# Editing an antibody Fv against a transposase

Target transposase sequence: MWSEPYLETCCRSALHRLMLSGAAGRPPGMKDQPCLERLERMGLASQDTNGRYHPTPQGAARHESEILSPS

Starting Fv, with heavy and light chains each numbered sequentially: VH: EVQLVQSGAEVKKPGSSVKVSCKASGGSIRTALISWVRQAPGQGLEWMGGYYHFLDEENYAQKFQGRVTITADESTSTAYMELSSLRSEDTAVYYCARRTPVPIYSRNYKIKWKNYWGQGTLVTVSS VL: DIQMTQSPSSLSASVGDRVTITCRASQSIYYALNWYQQKPGKAPKLLIYDASNLQSGVPSRFSGSGSGTDFTLTISSLQPEDFATYYCQQKYGEIRTFGQGTKLEIK

Folding the sequences together gives this model.
Amino acid sequence: MWSEPYLETCCRSALHRLMLSGAAGRPPGMKDQPCLERLERMGLASQDTNGRYHPTPQGAARHESEILSPS
Amino acid sequence: EVQLVQSGAEVKKPGSSVKVSCKASGGSIRTALISWVRQAPGQGLEWMGGYYHFLDEENYAQKFQGRVTITADESTSTAYMELSSLRSEDTAVYYCARRTPVPIYSRNYKIKWKNYWGQGTLVTVSS
Amino acid sequence: DIQMTQSPSSLSASVGDRVTITCRASQSIYYALNWYQQKPGKAPKLLIYDASNLQSGVPSRFSGSGSGTDFTLTISSLQPEDFATYYCQQKYGEIRTFGQGTKLEIK
């Protein structure tokens, strides 16, 4: 049974891009900022004191299950 | 084990186009970042562009915007780079590269990449 | 596009020497910088990612440091196989830019 909602296309794209950014994270003000903000509201991303976005542990787990190894 | 095999050397005239292929021998390109990098004889590396296959998103260096197109075919695991309006200064070895993220759970969202490079394709542009 | 300036353009050194190569970005790129090694006739090899992280299989004599605009690659004790050309590459957003390269030659 599907107990979690699927991510919208914008959020999936932003999450994949976020995971590929490494330790540096994603800068603010890029085209994907609204999706990064949505990911943050979902607990899948967080913003550091310099305004850059990073994945949370939940975001990394979601990335693997939905993007790297979807079944 | 993934190997990237590029198409053979080409000799082109100024004003024409070239399309270089880069075929992976295994593995999916679905979540990969595909990049094209060139190197003129005796010169440094020059990033041309990148393509996120999963996202169907392409990004090009300003210098090449409008002349380069990067595409891929998932069914054949093959990436392509097409460069148009060729000039003599486009003579270079063209490399494809692929990066695939691999998460490492013991380190929470720390990503390890598998990185692969093609053997290079010499493109010579001469009158 | 973000400009990357490497220094020096070339360097002569002896086996066992400590070598330092620097890279400066035209704007802050935080930690978004890779270091590559290239030997003649070969594709580049990733050494350091995200400014300071050693790629798997790269000897521990290689290290990277810096953030913002100024970055350094250090080889603590030069070995014969380290004579090559070294490139930094910024990856701040979607566009990548290489430095012009630093050729490391045997003295």

Every structure and effect here is a model's prediction, and no binding was measured.

## Heavy Glu57→Tyr

Heavy Glu57, in CDR-H2, forms a salt bridge with Arg17 on a target helix. The predicted effect of tyrosine on affinity is strongly detrimental, so the starting design stays.

The mutant has no reliable pose to inspect. Losing the negative partner for Arg17 is a plausible cause, though the ring's bulk may also matter.

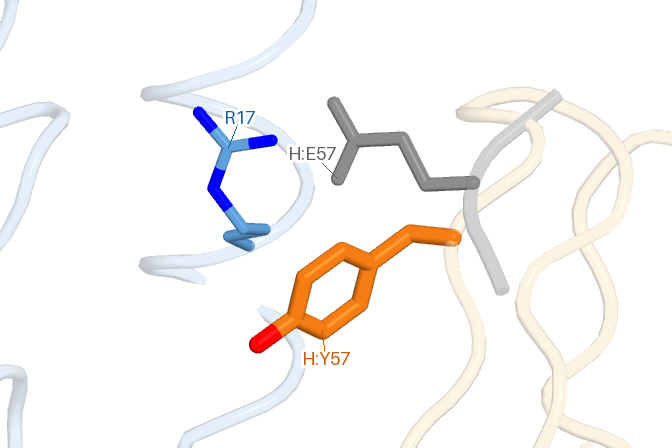
Heavy Glu57→Tyr beside target Arg17, with the old side chain gray, the new one orange and target residues blue. Only one of the repeated predictions is pictured each time, with dashes for its possible hydrogen bonds; only those that persist from model to model count as bonds in the text.

## Heavy Arg30→Tyr

Heavy Arg30, in CDR-H1, hydrogen-bonds to the backbone of target Ile67 and rests against Pro70. Tyrosine pushes predicted binding downward and is dropped.

Again the model cannot place the binder with confidence. A broad, rigid ring may fit poorly beside the target's tail.

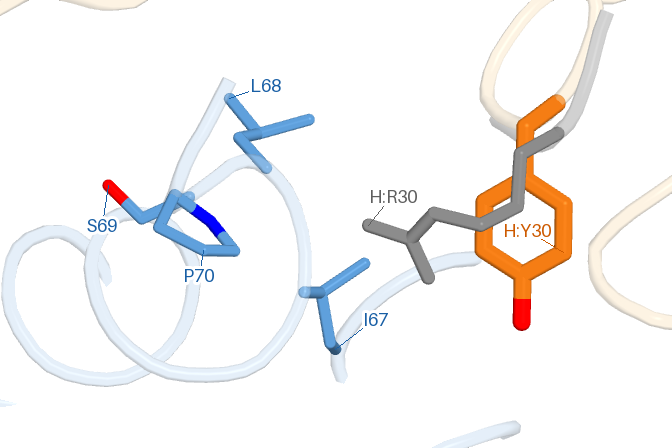
Heavy Arg30→Tyr with target Ile67, Leu68, Ser69 and Pro70.

## Heavy Glu58→Thr

Heavy Glu58, in CDR-H2, has no lasting contact with the target. With threonine, binding holds steady in the model, and the edit is not kept.

Threonine makes no lasting contact either, and heavy Tyr109 loses target Pro55. Unlike its neighbor at 57, this glutamate appears dispensable.

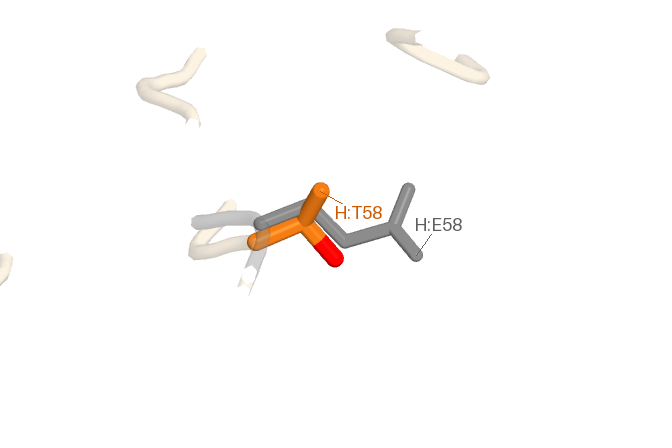
Heavy Glu58→Thr, with no target residue near enough to draw.

## Heavy Tyr105→Lys and Tyr109→Ile

In CDR-H3, heavy Tyr105 has no stable target contact, while Tyr109 lies against target Pro55, Thr56 and Pro57. This mutant is predicted to bind about as tightly as the best design so far and is set aside.

Lys105 only grazes target Glu64, and Ile109 only grazes Ala60. The contacts do not explain why losing the ring's packing costs so little.

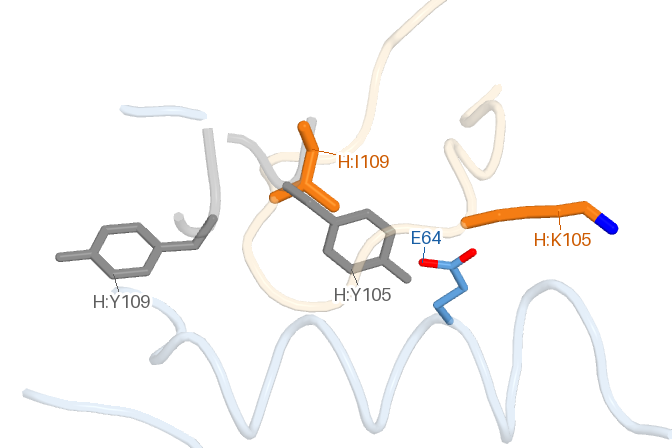
Heavy Tyr105→Lys and Tyr109→Ile near target Glu64, with the old binder overlaid on the new pose.

## Heavy Arg99→Leu, heavy Tyr109→Phe and light Ile29→Val

Of these residues, only heavy Tyr109 steadily touches the target, along Pro55 to Pro57. If we introduce all three edits, we expect tighter binding, and this becomes the best design so far.

Phe109 keeps those contacts and adds target Ala60. Heavy Leu99 has no steady contact, and light Val29 brushes target Ala24. Heavy Pro103 also gains target Ala60, and heavy Tyr105 bonds to the backbone of Ala61. CDR-H3 may sit better against this helix, but no single edit can take the credit.

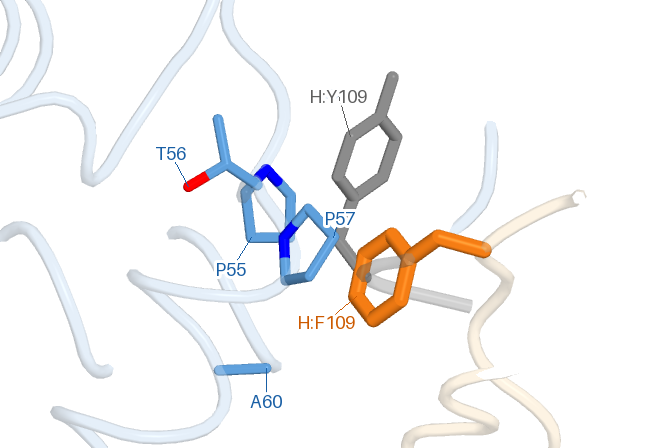
Heavy Tyr109→Phe with target Pro55, Thr56, Pro57 and Ala60, the old binder overlaid on the new pose.

## Heavy Phe54→Leu

Heavy Phe54, in CDR-H2, touches target His16 and Ile67. Essentially no effect on affinity is expected from leucine, and phenylalanine stays.

Leu54 keeps only His16, and heavy Thr31 also loses target Ile67. These Ile67 contacts seem to contribute little.

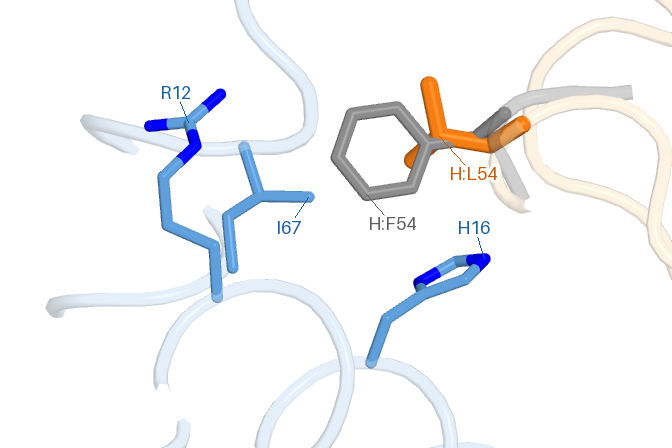
Heavy Phe54→Leu with target Arg12, His16 and Ile67.

## Heavy Arg30→Asn

Besides touching target Ile67 and Pro70, heavy Arg30 now sits near the like charge of target Arg12. Asparagine leaves predicted binding about where it was and is not adopted.

Asn30 has no steady contact, while heavy Phe54 loses target His16 and heavy Phe109 loses Pro55. Relief of repulsion may offset these losses. Since arginine is replaceable, the earlier tyrosine probably suffered from its own shape.

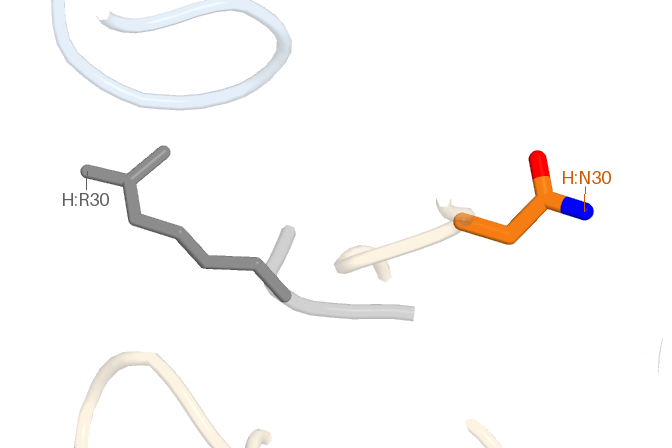
Heavy Arg30→Asn, the old binder overlaid on the new pose, with no target residue in drawing range.

## Heavy Phe54→Ser

Serine replaces the ring that meets target His16 and Ile67. Modelled binding holds steady, so Phe54 remains.

Ser54 hydrogen-bonds to His16, and light Tyr31 gains target Ala24. Histidine can accept either polar or nonpolar partners, which may explain this position's tolerance.

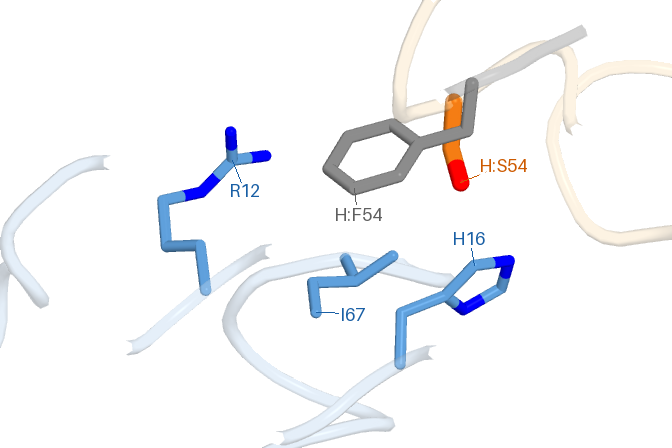
Heavy Phe54→Ser with target Arg12, His16 and Ile67.

## Light Tyr92→Phe

Light Tyr92, in CDR-L3, lies against target Pro27 and Arg52. The phenylalanine mutant is predicted to bind about as tightly as the best design so far and is not retained.

Both contacts survive, suggesting that the hydroxyl adds little.

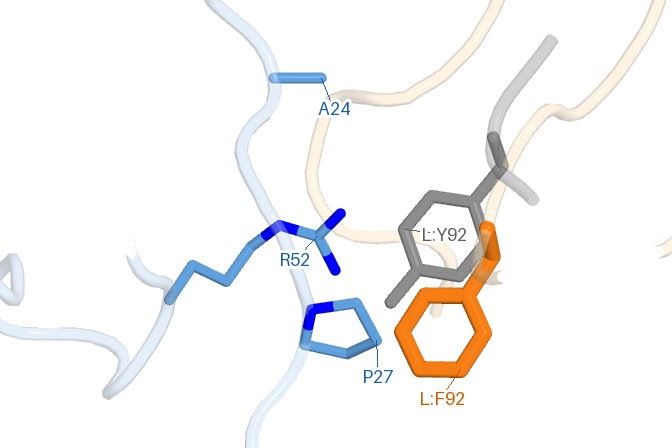
Light Tyr92→Phe with target Ala24, Pro27 and Arg52.

## Heavy His53→Pro

Heavy His53, in CDR-H2, makes no steady target contact. If we introduce proline, the model predicts tighter binding, and we carry it forward.

Pro53 has no steady contact either. Heavy Trp113 gains target Ser21 and light Asp50 gains Ala24, while heavy Arg30, Thr31 and Phe109 lose some contact. Proline restricts the backbone and may favor a useful loop shape, but the contacts offer no direct explanation.

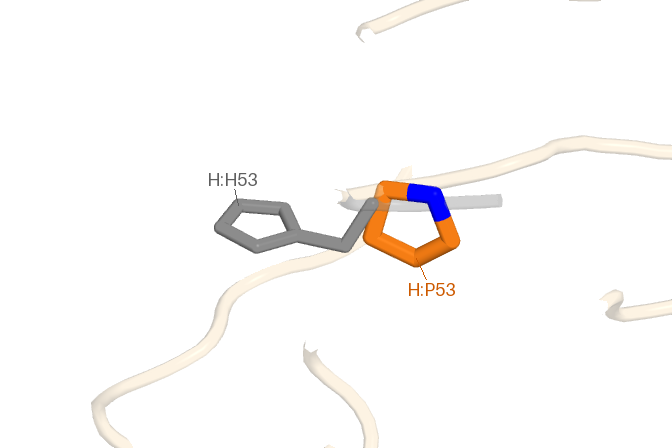
Heavy His53→Pro, with no target residue close enough to show.

## Heavy Leu99→His

Heavy Leu99, at the base of CDR-H3, now just brushes target Leu20. The predicted effect of histidine on affinity is beneficial, and it joins the best design so far.

His99 touches Leu20 just as lightly, so target contacts do not account for the gain.

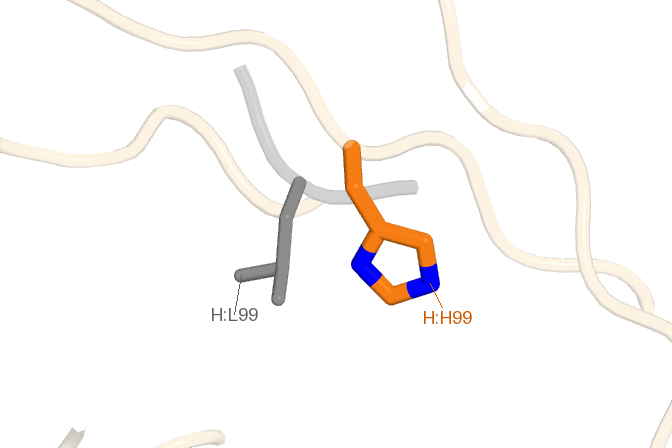
Heavy Leu99→His, with no target residue near enough to draw.

## Heavy Tyr52→Thr, light Tyr30→Ile and light Tyr92→Leu

Heavy Tyr52 (CDR-H2) covers target Arg17 and Leu20. Light Tyr30 (CDR-L1) touches target Asn50 and Arg52, and light Tyr92 touches Pro27 and Arg52, also bonding to the latter through its own backbone. Together the edits barely move predicted binding, and none is kept.

Thr52 and Leu92 make only glancing contact, while Ile30 meets target Ala24 and Arg52. Heavy Thr31 regains its hydrogen bond to target His16, perhaps offsetting losses here and around target Leu20, Gly22 and Ala24.

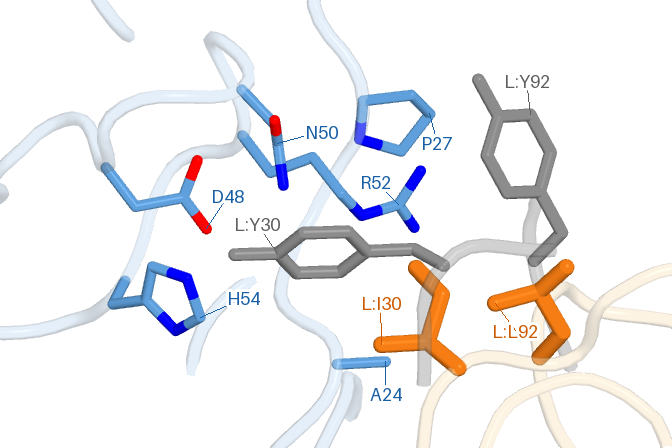
Light Tyr30→Ile and Tyr92→Leu with target Ala24, Pro27, Asp48, Asn50, Arg52 and His54.

## Heavy Leu55→Phe

Heavy Leu55, in CDR-H2, nestles among target Ser13, His16 and Arg17. With phenylalanine, modelled binding drops sharply, so leucine stays.

Phe55 loses Arg17. Light Glu94 gains a salt bridge to that arginine, but light Asp50 and Tyr92 lose hydrogen bonds to the target. The larger ring may fit this helix face badly and shift the whole binder.

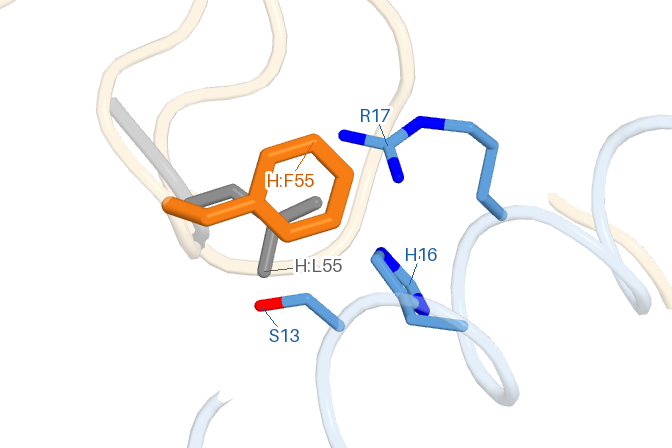
Heavy Leu55→Phe with target Ser13, His16 and Arg17.

## Heavy Pro101→Val

Heavy Pro101, in CDR-H3, rests on target Met19 and Leu20. The valine mutant is predicted to bind more tightly than the best design so far and replaces it.

Val101 has the same partners, although heavy Leu33 loses target Leu20. A branched side chain may fill this hydrophobic patch better, or removing proline may let the loop settle.

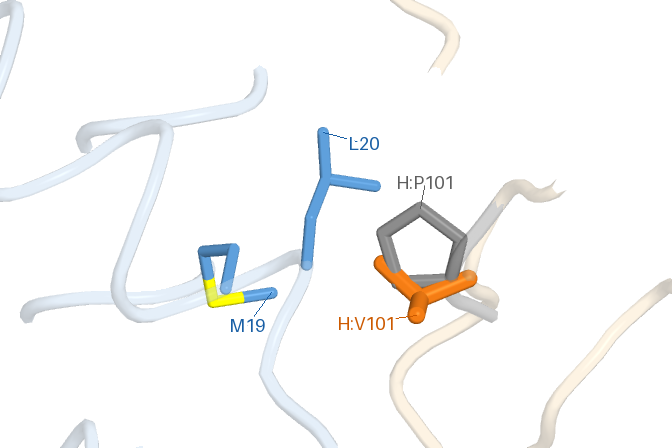
Heavy Pro101→Val with target Met19 and Leu20.

## Heavy Tyr52→His, light Tyr31→Asp and light Asn53→Lys

Heavy Tyr52 contacts target Arg17 and Leu20. Light Tyr31 (CDR-L1) skims target Ala24 and Asn50, and light Asn53 (CDR-L2) skims Ala23. If we introduce these edits, we expect much looser binding, so all are discarded.

His52 keeps only Leu20, and the new light-chain residues remain peripheral. Light Asp50 and Lys91 lose hydrogen bonds to the backbone of target Ala24 and Ser21, respectively. New charges may disturb the fit around this loop, though no edit is isolated.

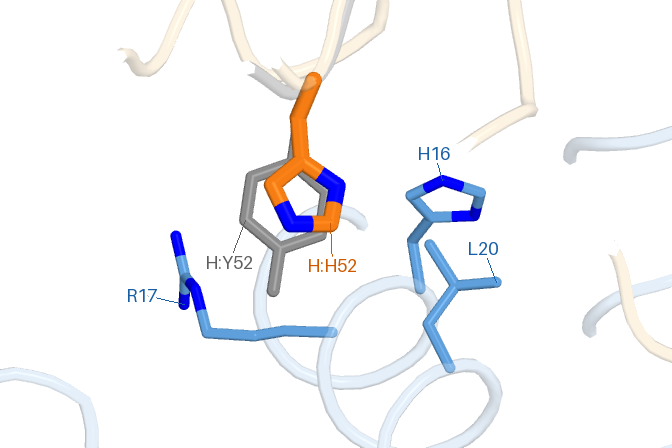
Heavy Tyr52→His with target His16, Arg17 and Leu20.

## Heavy Leu55→Phe, heavy Glu57→Asp and light Asp50→Ile

Heavy Leu55 touches target Ser13, His16 and Arg17, and heavy Glu57 pairs with Arg17. Light Asp50, in CDR-L2, lies against target Ala23 and Ala24 and bonds to their backbone. The predicted effect on affinity is strongly detrimental, and the mutant is dropped.

Asp57 preserves the salt bridge, Ile50 loses the hydrogen bonds, and CDR-H3 contacts shift around target Ala60. Phe55 was costly alone and is the likeliest cause. Here it still reaches Arg17, which points to shape more than a missing contact.

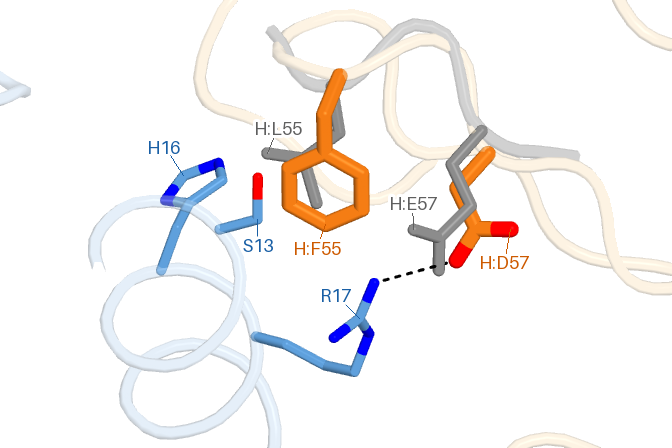
Heavy Leu55→Phe and Glu57→Asp with target Ser13, His16 and Arg17.

## Light Tyr30→Asp and Asp50→Ser

Light Tyr30 touches target Asn50 and Arg52 and bonds to the backbone of Asn50, while light Asp50 holds target Ala23 and Ala24. The edits push predicted binding upward, and both are kept.

Asp30 forms a salt bridge with Arg52. Ser50 only skims the alanines, but light Tyr31 now bonds to the backbone of target Ala24, and heavy Trp113 to that of Met19. Some CDR-H3 contact with target Pro57 and Ala60 is lost. Charge pairing and a closer fit at the loop could both contribute.

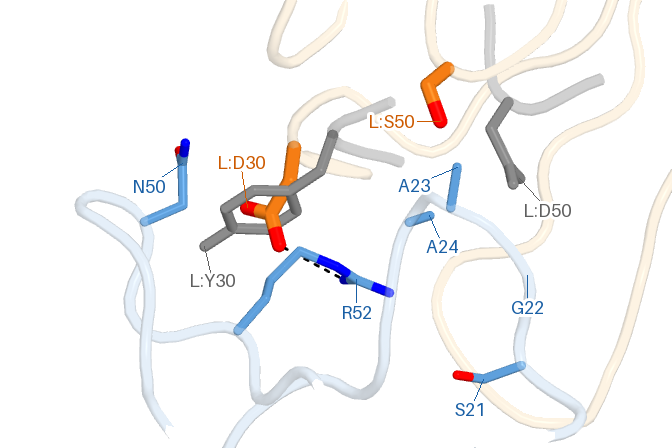
Light Tyr30→Asp and Asp50→Ser with target Ser21, Gly22, Ala23, Ala24, Asn50 and Arg52.

## The overall best design

This last mutant is the overall best, with a confidently modelled interface and far stronger predicted binding than the start. It carries heavy Pro53, His99, Val101 and Phe109, and light Val29, Asp30 and Ser50.

Final sequence: VH: EVQLVQSGAEVKKPGSSVKVSCKASGGSIRTALISWVRQAPGQGLEWMGGYYPFLDEENYAQKFQGRVTITADESTSTAYMELSSLRSEDTAVYYCARHTVVPIYSRNFKIKWKNYWGQGTLVTVSS VL: DIQMTQSPSSLSASVGDRVTITCRASQSVDYALNWYQQKPGKAPKLLIYSASNLQSGVPSRFSGSGSGTDFTLTISSLQPEDFATYYCQQKYGEIRTFGQGTKLEIK

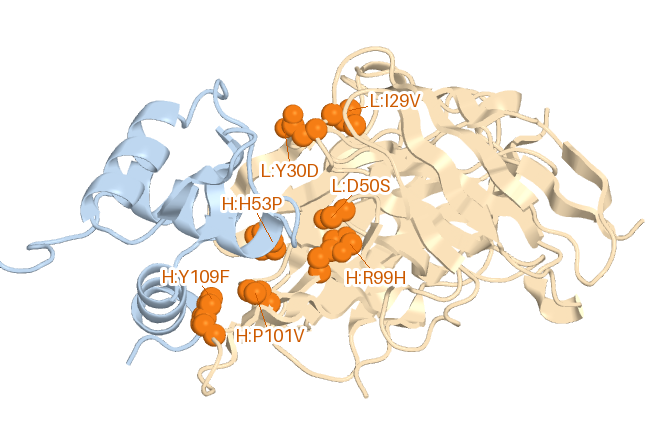
The final complex, with the target pale blue, the binder pale orange and changed side chains as orange spheres.

## What this target wants

The predictions favor acidic partners for the target's arginines: heavy Glu57 for Arg17, light Asp30 for Arg52 and light Glu94 for Arg26, though the last is never varied. They favor compact hydrophobic residues along the helix from target Ser13 to Leu20, with leucine at heavy 55 and valine at heavy 101.

In the final model, heavy Phe109 covers target Thr56, Pro57 and Ala60, while heavy Trp113 and light Tyr31 and Lys91 bond to the target backbone between Met19 and Ala24. Heavy Pro53 and His99 are favored despite little direct contact, and heavy 54 and 58 tolerate the changes tried.

The predictions argue against phenylalanine at heavy 55 and tyrosine at heavy 30 or 57. They also disfavor combining heavy His52 with light Asp31 and Lys53.